Engineer: The target is the type IV secretion system putative lipoprotein VirB7 from Moraxella.

Target sequence: MKKLIITASALIALAGCSEKTYTADYLLTDKAKRMEILEACKANKQSTENCTNANTAQAAINRNITAKKNELNHLKYKLLKRQQMNQQFQNSLFKEQGIAQEKELAEKVAKAELALENAKSQ

Starting nanobody sequence: EVQLVESGGGLVQAGGSLGLSCSASGLILSNAATGWYRQAPGKQREFVARIVSSGITVYADTVKGRFTISRDNAKNTVYLQMNSLKPEDTAVYYCSSWETVTDDYWGQGTLVTVSS

Modelled complex:
Amino acid sequence: MKKLIITASALIALAGCSEKTYTADYLLTDKAKRMEILEACKANKQSTENCTNANTAQAAINRNITAKKNELNHLKYKLLKRQQMNQQFQNSLFKEQGIAQEKELAEKVAKAELALENAKSQ
Amino acid sequence: EVQLVESGGGLVQAGGSLGLSCSASGLILSNAATGWYRQAPGKQREFVARIVSSGITVYADTVKGRFTISRDNAKNTVYLQMNSLKPEDTAVYYCSSWETVTDDYWGQGTLVTVSS
């Protein structure tokens, strides 16, 4: 009877009536819950399904952060190259167009910086 | 070694003004894109303003018309003039500068507190 009670209590605790299952899509939007679940997974205190879903959500977030960083770096490279060309070829047919393109690239870099910060906060 | 040093932070009343400075050593700011970022306690860092090597300026929408970024090439210093300050402008302000695609150089930050 004590062994059955302990076994039943362990099964009840593992099945946890208070343990809610969260989808990966939900955990994309709820950073606090995602982080809570991921920490519990490291301690073996969370369901396999929630650990899988939280890791899936975090992996998607990490991919998006990498994508935003790559876009930012690409735009920085373009801006630096445009600046070098504008400095080197000031007597070209492209002088006014080159200055306008530099300004446009500087604005795109600023927007990409914001996109990266938003991705990091998700 | 590159160093960026911010100065000019402090306490100011709402509606007031402050000027921030970012002095550089080991980096020529006229060859760089230099900007200001800010981070309020418990919030993510956000872009404020940038001046690129050519002198083109870019501003965040939240500060357009109130803040002005400028550069003194002889002093190797970038400035942020902040006017019509609001309590929501309270943050640590960071100077950041880059010449290449690699990670930005950053200063230590200067605290701006805008009281109501």

Analyst: All structures and binding outcomes here are computational predictions, not measurements.

Engineer: Numbering each chain sequentially, what does Thr100Leu in the binder's CDR3 loop do?

Analyst: It ranks worse than the start. Leucine replaces a small polar side chain with a larger hydrophobic one, but neither version has a reliable placement on the target, so contacts cannot explain the drop.

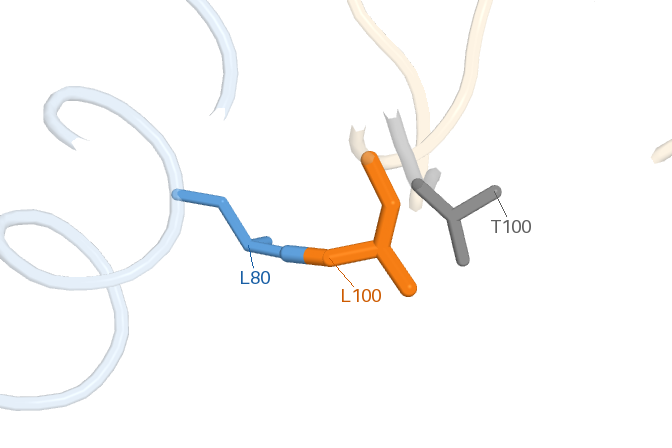
Thr100Leu and target Leu80, with the old side chain in gray, the new one in orange and the target in blue. Here and below, any dashes link polar atoms that lie close in one sampled model; some don't hold up in repeat predictions, and the text doesn't count them.

Engineer: What about Ser54Leu, in CDR2?

Analyst: The ranking is about the same, so the starting design stays. With either the small hydroxyl or the bulkier hydrocarbon here, it is unclear where the binder sits.

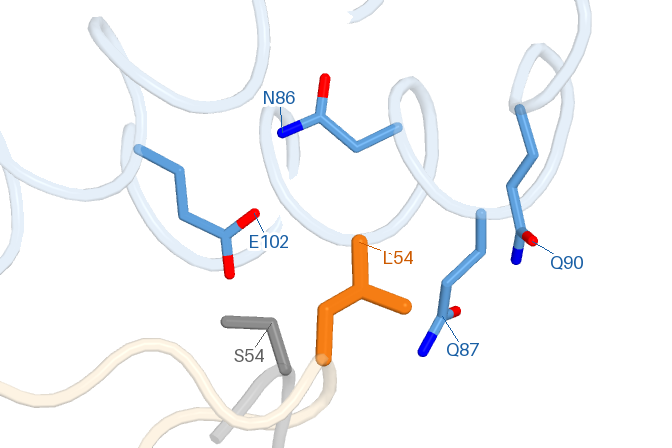
Ser54Leu with target Asn86, Gln87, Gln90 and Glu102.

Engineer: Back in CDR3, how does Val101Met fare?

Analyst: Worse than the start. Methionine is hydrophobic like valine, but longer and more flexible. There are no dependable contacts to show whether that is the cause.

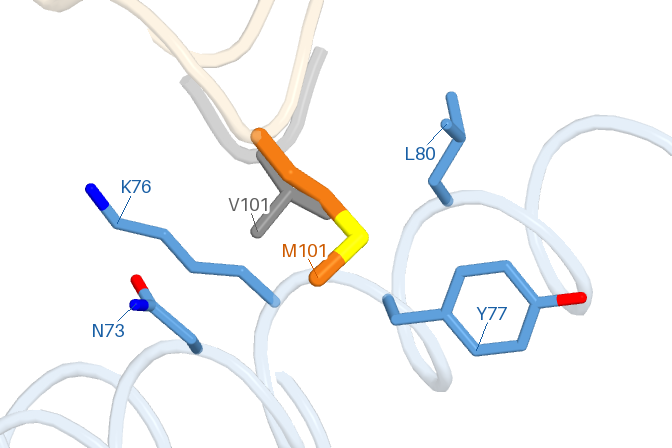
Val101Met with target Asn73, Lys76, Tyr77 and Leu80.

Engineer: And Val101Tyr?

Analyst: That also ranks worse. It brings an aromatic ring and a hydroxyl into the loop, and the binder's placement remains uncertain.

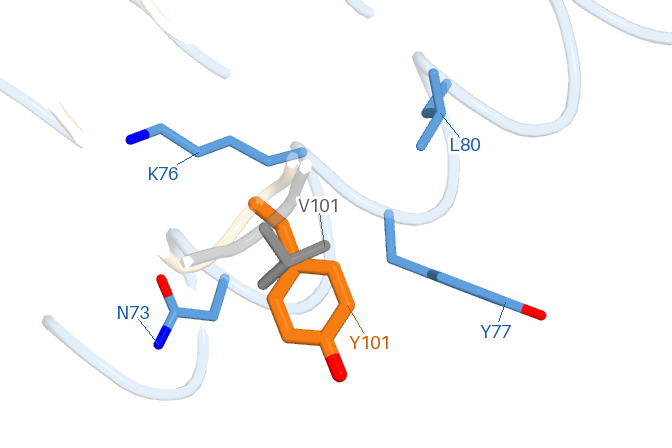
Val101Tyr with target Asn73, Lys76, Tyr77 and Leu80.

Engineer: What happens with Trp98Tyr, in the same loop?

Analyst: The modelled interface deteriorates relative to the start. Tyrosine stays aromatic but offers less nonpolar surface. That may matter, though neither structure is certain enough to tell.

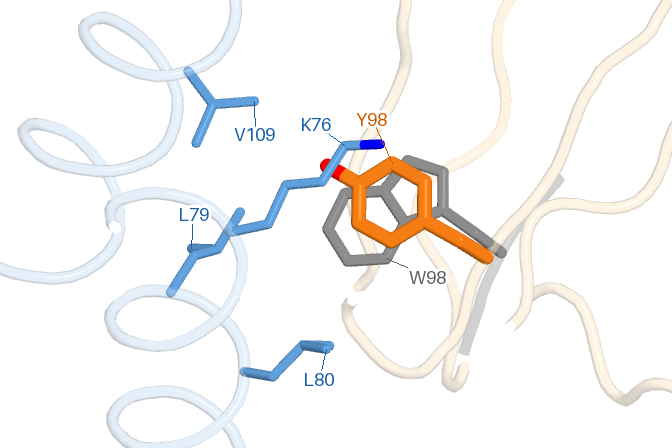
Trp98Tyr with target Lys76, Leu79, Leu80 and Val109.

Engineer: How about Thr102Tyr, further along CDR3?

Analyst: The ranking is essentially unchanged, and threonine stays. The position seems to tolerate a ring, but the binder still has no well-defined site.

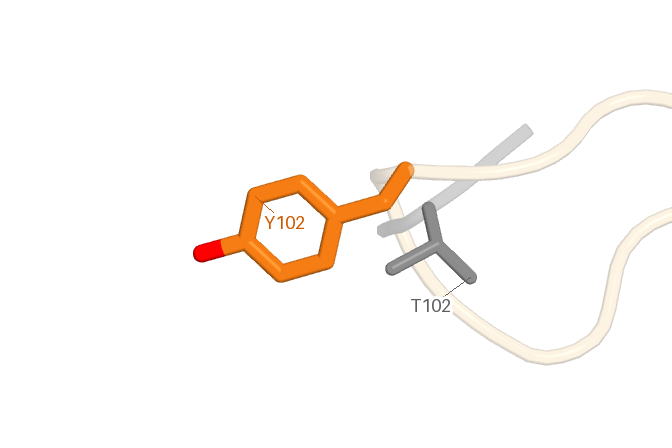
Thr102Tyr, with no target residue near enough to be drawn.

Engineer: What does Val101Trp give?

Analyst: A worse ranking than the start. The largest side chain offers plenty of surface to bury, but that helps only where it fits, and no trustworthy arrangement emerges.

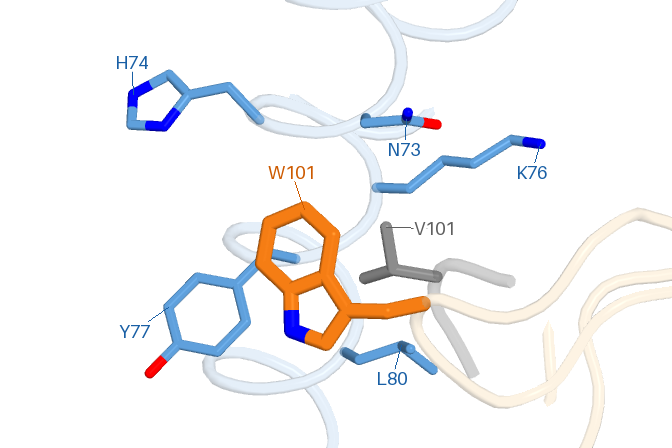
Val101Trp with target Asn73, His74, Lys76, Tyr77 and Leu80.

Engineer: And Val101Phe?

Analyst: It ranks worse too, with the placement unresolved. Phenylalanine lacks the polar groups of tyrosine and tryptophan, so their shared problem is more plausibly size or shape.

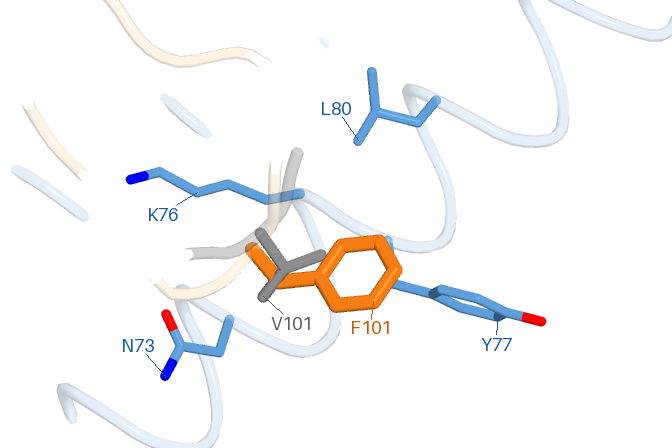
Val101Phe with target Asn73, Lys76, Tyr77 and Leu80.

Engineer: How does Val101Ile compare?

Analyst: It ranks about level with the start, so valine stays. This design does have a credible placement, with isoleucine against Asn73, Lys76 and Tyr77 on a target helix. Isoleucine and valine both branch at the beta carbon, next to the backbone, unlike methionine and the aromatics. I infer that this position prefers that compact shape.

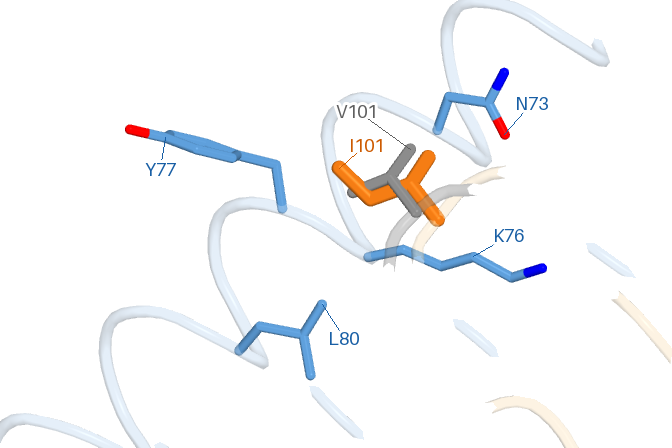
Val101Ile with target Asn73, Lys76, Tyr77 and Leu80.

Engineer: What is the effect of Trp98Glu?

Analyst: The design ranks worse than the start. A broad aromatic face gives way to a negative charge, which is generally costly to bury, but the complex is too uncertain for a specific explanation.

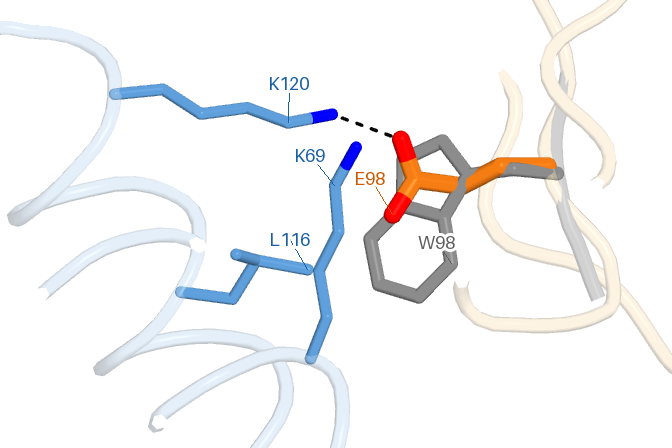
Trp98Glu with target Lys69, Leu116 and Lys120, the old binder superimposed on the new pose.

Engineer: In CDR2, what does Thr57Ile do?

Analyst: The modelled interface improves, making this the best design so far. The previously uncertain placement becomes defined, and Ile57 has a backbone hydrogen bond with target Lys103. Isoleucine's side chain cannot form hydrogen bonds, so this contact does not directly explain the gain. Replacing the hydroxyl while keeping the branched shape may favor a useful loop conformation.

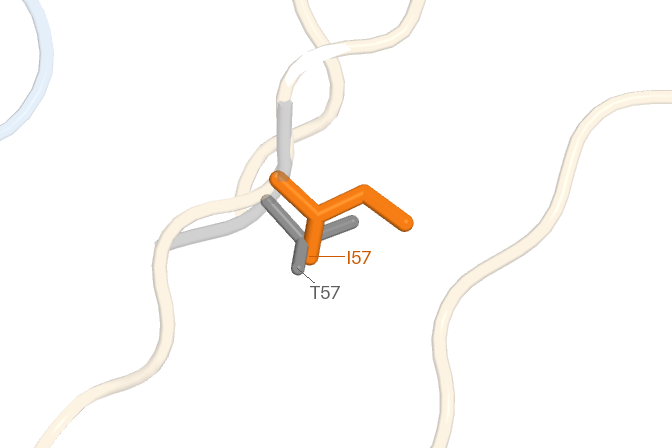
Thr57Ile, with no target residue near enough to be drawn.

Engineer: With Ile57 carried forward, what about Arg50Phe in CDR2?

Analyst: It ranks better and becomes the best design so far. Arg50 forms a salt bridge with target Glu113, whereas phenylalanine rests against target Ala106, Val109 and Ala110. That nonpolar patch of helix probably suits a hydrophobic residue well enough to outweigh the lost charge pair.

Changes elsewhere may contribute. Binder Ser96 gains a hydrogen bond to Glu113, giving that glutamate another polar partner, while binder Arg45 meets target Leu114 and binder Trp98 reaches Val109.

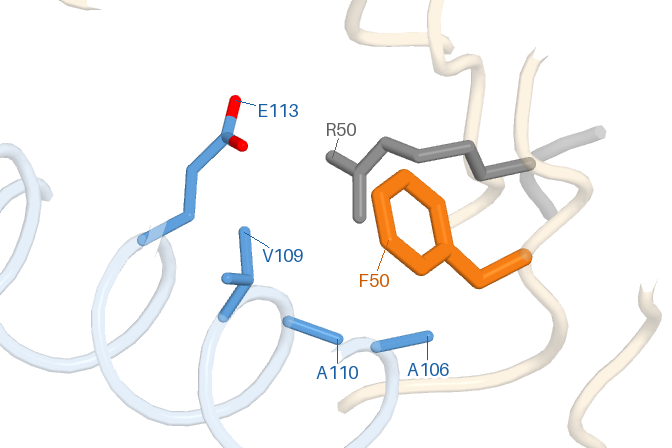
Arg50Phe with target Ala106, Val109, Ala110 and Glu113.

Engineer: On the design with Phe50 and Ile57, how does Trp98Phe fare?

Analyst: About the same, so tryptophan is retained. Trp98 lies against target Lys76, Leu79, Leu80 and Val109, while phenylalanine keeps only Lys76 and Val109. A smaller nonpolar ring seems sufficient. Tyrosine's earlier drop could reflect its hydroxyl, but that comparison involves a different parent design.

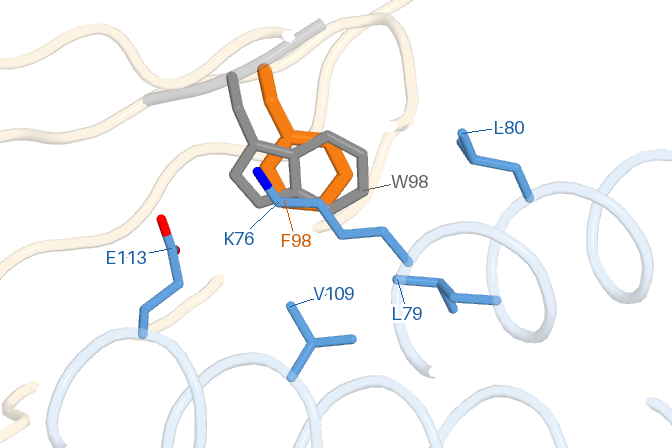
Trp98Phe with target Lys76, Leu79, Leu80, Val109 and Glu113.

Engineer: What happens with Ile56Asp in CDR2?

Analyst: It ranks far worse than the best design so far. Ile56 leans on target Glu102 and Lys103, and with aspartate the binder loses its reliable placement. Glutamate and lysine have hydrocarbon stems beneath their charged tips, which isoleucine can cover. Aspartate probably gives up that packing and may also repel Glu102.

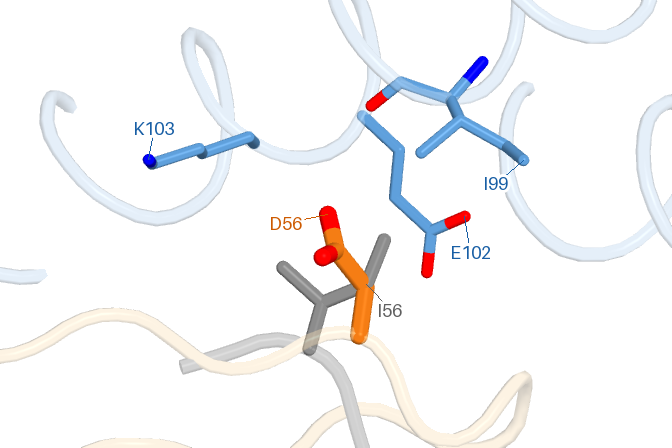
Ile56Asp with target Ile99, Glu102 and Lys103.

Engineer: And Val58Tyr, in the same loop?

Analyst: The modelled interface deteriorates sharply, so valine stays. Val58 sits against target Glu107, while the tyrosine design cannot be placed with any assurance. The ring may be too large for the space beside the helix.

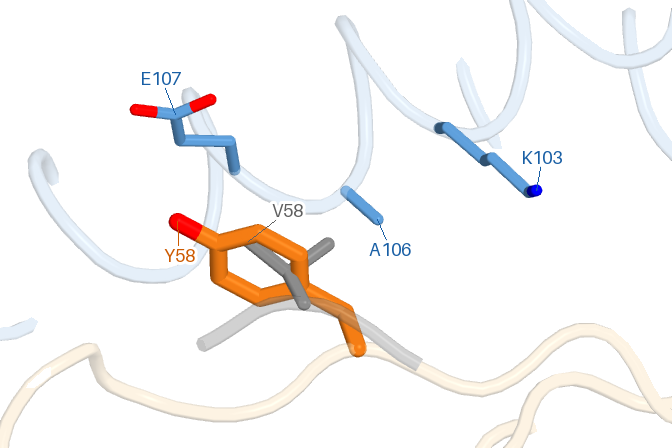
Val58Tyr with target Lys103, Ala106 and Glu107.

Engineer: What does Phe50Leu do?

Analyst: The modelled interface improves, and this is now the best design so far. Phenylalanine touches target Ala106, Val109 and Ala110, but leucine touches only Ala106, so the contacts alone do not explain the gain. Across arginine, phenylalanine and leucine, the position appears to prefer a nonpolar side chain, and a less bulky one may let its neighbors fit more comfortably.

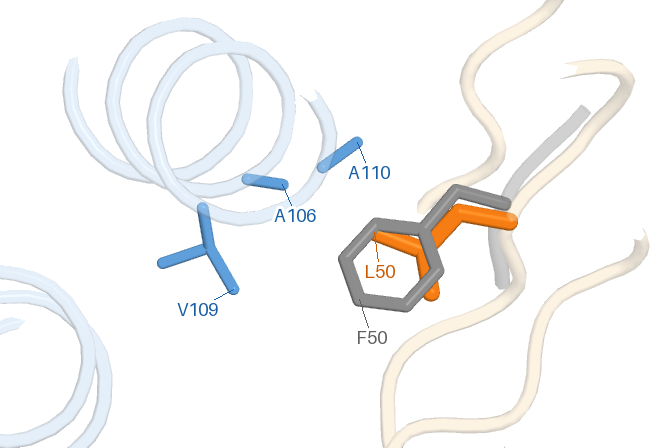
Phe50Leu with target Ala106, Val109 and Ala110.

Engineer: With Leu50 and Ile57 in place, how does Trp98Glu rank?

Analyst: Far worse. Tryptophan spans target Lys76, Leu79, Leu80 and Val109, and with glutamate the binder no longer has a well-defined position. A carboxylate probably suits this largely hydrophobic surface poorly, even with a lysine nearby. That agrees with phenylalanine being tolerated and with glutamate's effect on the starting design.

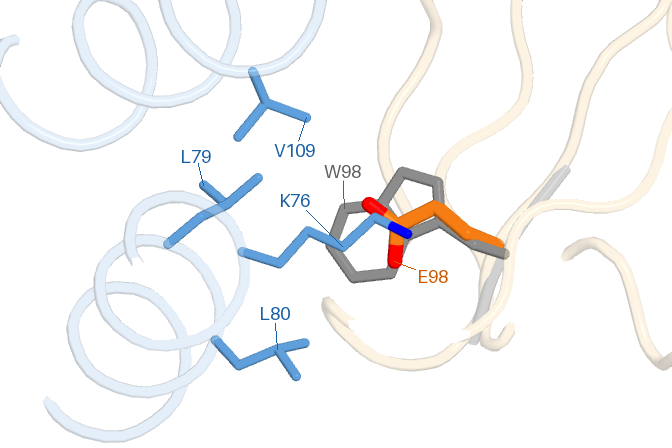
Trp98Glu with target Lys76, Leu79, Leu80 and Val109, the variant superimposed on the earlier design's pose.

Engineer: What about Ile56Ser?

Analyst: It ranks worse than the best design so far. Serine keeps the contact with target Lys103 but loses Glu102, and the binder shifts. Binder Asn31 gains packing and a backbone hydrogen bond with target Gln87, and binder Tyr37 gains a hydrogen bond to target Glu113. However, binder Gln44 leaves target Asn118, and binder Arg45 loses both its contact with target Leu114 and its salt bridge to Glu117.

Together with the aspartate result, this suggests that isoleucine's nonpolar bulk helps hold the whole binder in register.

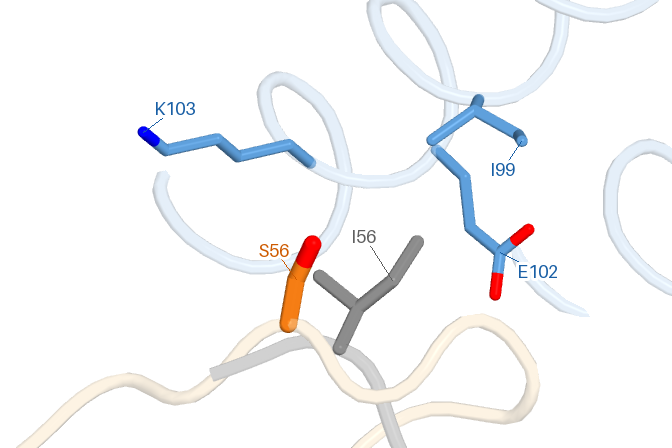
Ile56Ser with target Ile99, Glu102 and Lys103.

Engineer: And Thr100Val in CDR3?

Analyst: The modelled interface deteriorates, so threonine stays. Thr100 only grazes target Lys76, while valine, with a methyl in place of the hydroxyl, settles against Lys76 and Leu80. Binder Tyr37 and Trp98 also gain hydrogen bonds to target Glu113, and binder Arg45 gains packing against target Glu117.

In exchange, Trp98 loses Leu80, and binder Val101 loses its contact with target Asn73 and its backbone hydrogen bond with Lys76. A hydrophobic residue here may disturb more valuable neighboring contacts, which would also fit the leucine result.

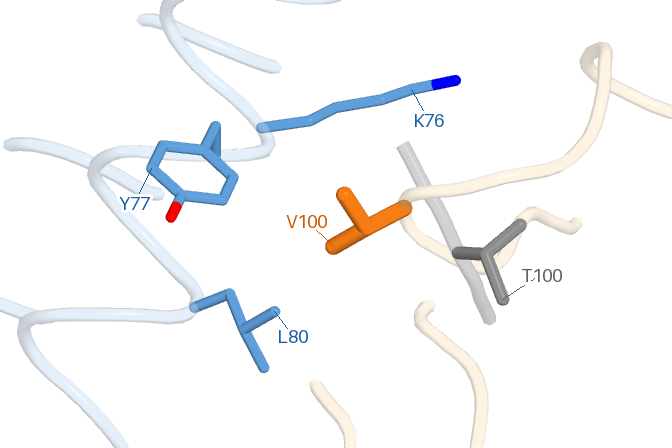
Thr100Val with target Lys76, Tyr77 and Leu80.

Engineer: Which design is best overall?

Analyst: The one carrying Thr57Ile and Arg50Leu, the latter reached by way of phenylalanine. It ranks far better than the start, and its interface is predicted with moderate confidence.

Final sequence: EVQLVESGGGLVQAGGSLGLSCSASGLILSNAATGWYRQAPGKQREFVALIVSSGIIVYADTVKGRFTISRDNAKNTVYLQMNSLKPEDTAVYYCSSWETVTDDYWGQGTLVTVSS

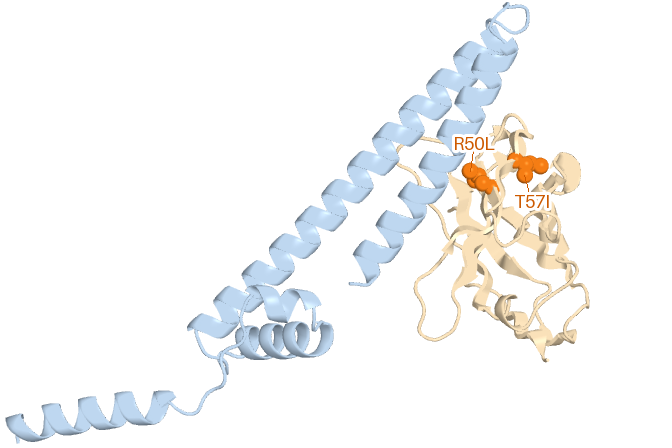
The final complex, with the target in pale blue, the binder in pale orange and the substituted Leu50 and Ile57 side chains as orange spheres.

Engineer: So what does this target want from a binder?

Analyst: The predictions favor well-fitted nonpolar side chains along its helices. In CDR2, that means leucine at 50 against target Ala106, isoleucine at 56 across Glu102 and Lys103, and a compact valine at 58 beside Ala106 and Glu107. Isoleucine is also favored at 57, perhaps indirectly. In CDR3, they favor tryptophan or phenylalanine at 98, reaching target Lys76 and Val109, and valine or isoleucine at 101 against Asn73, Lys76 and Tyr77.

The modelled interface also uses the binder's framework: Phe47 meets target Ala110, Tyr37 and Trp106 meet Glu113, and Arg45 pairs with Glu117. Binder Ser54 and Ser96 form hydrogen bonds to target Glu102 and Glu113, respectively, though no substitution isolates the value of these contacts.

The predictions disfavor acidic residues at binder positions 56 and 98, serine at 56, tyrosine at 58 or 98, methionine or aromatics at 101, and leucine or valine in place of Thr100. They reward the fit of the whole interface more than any single salt bridge or added contact.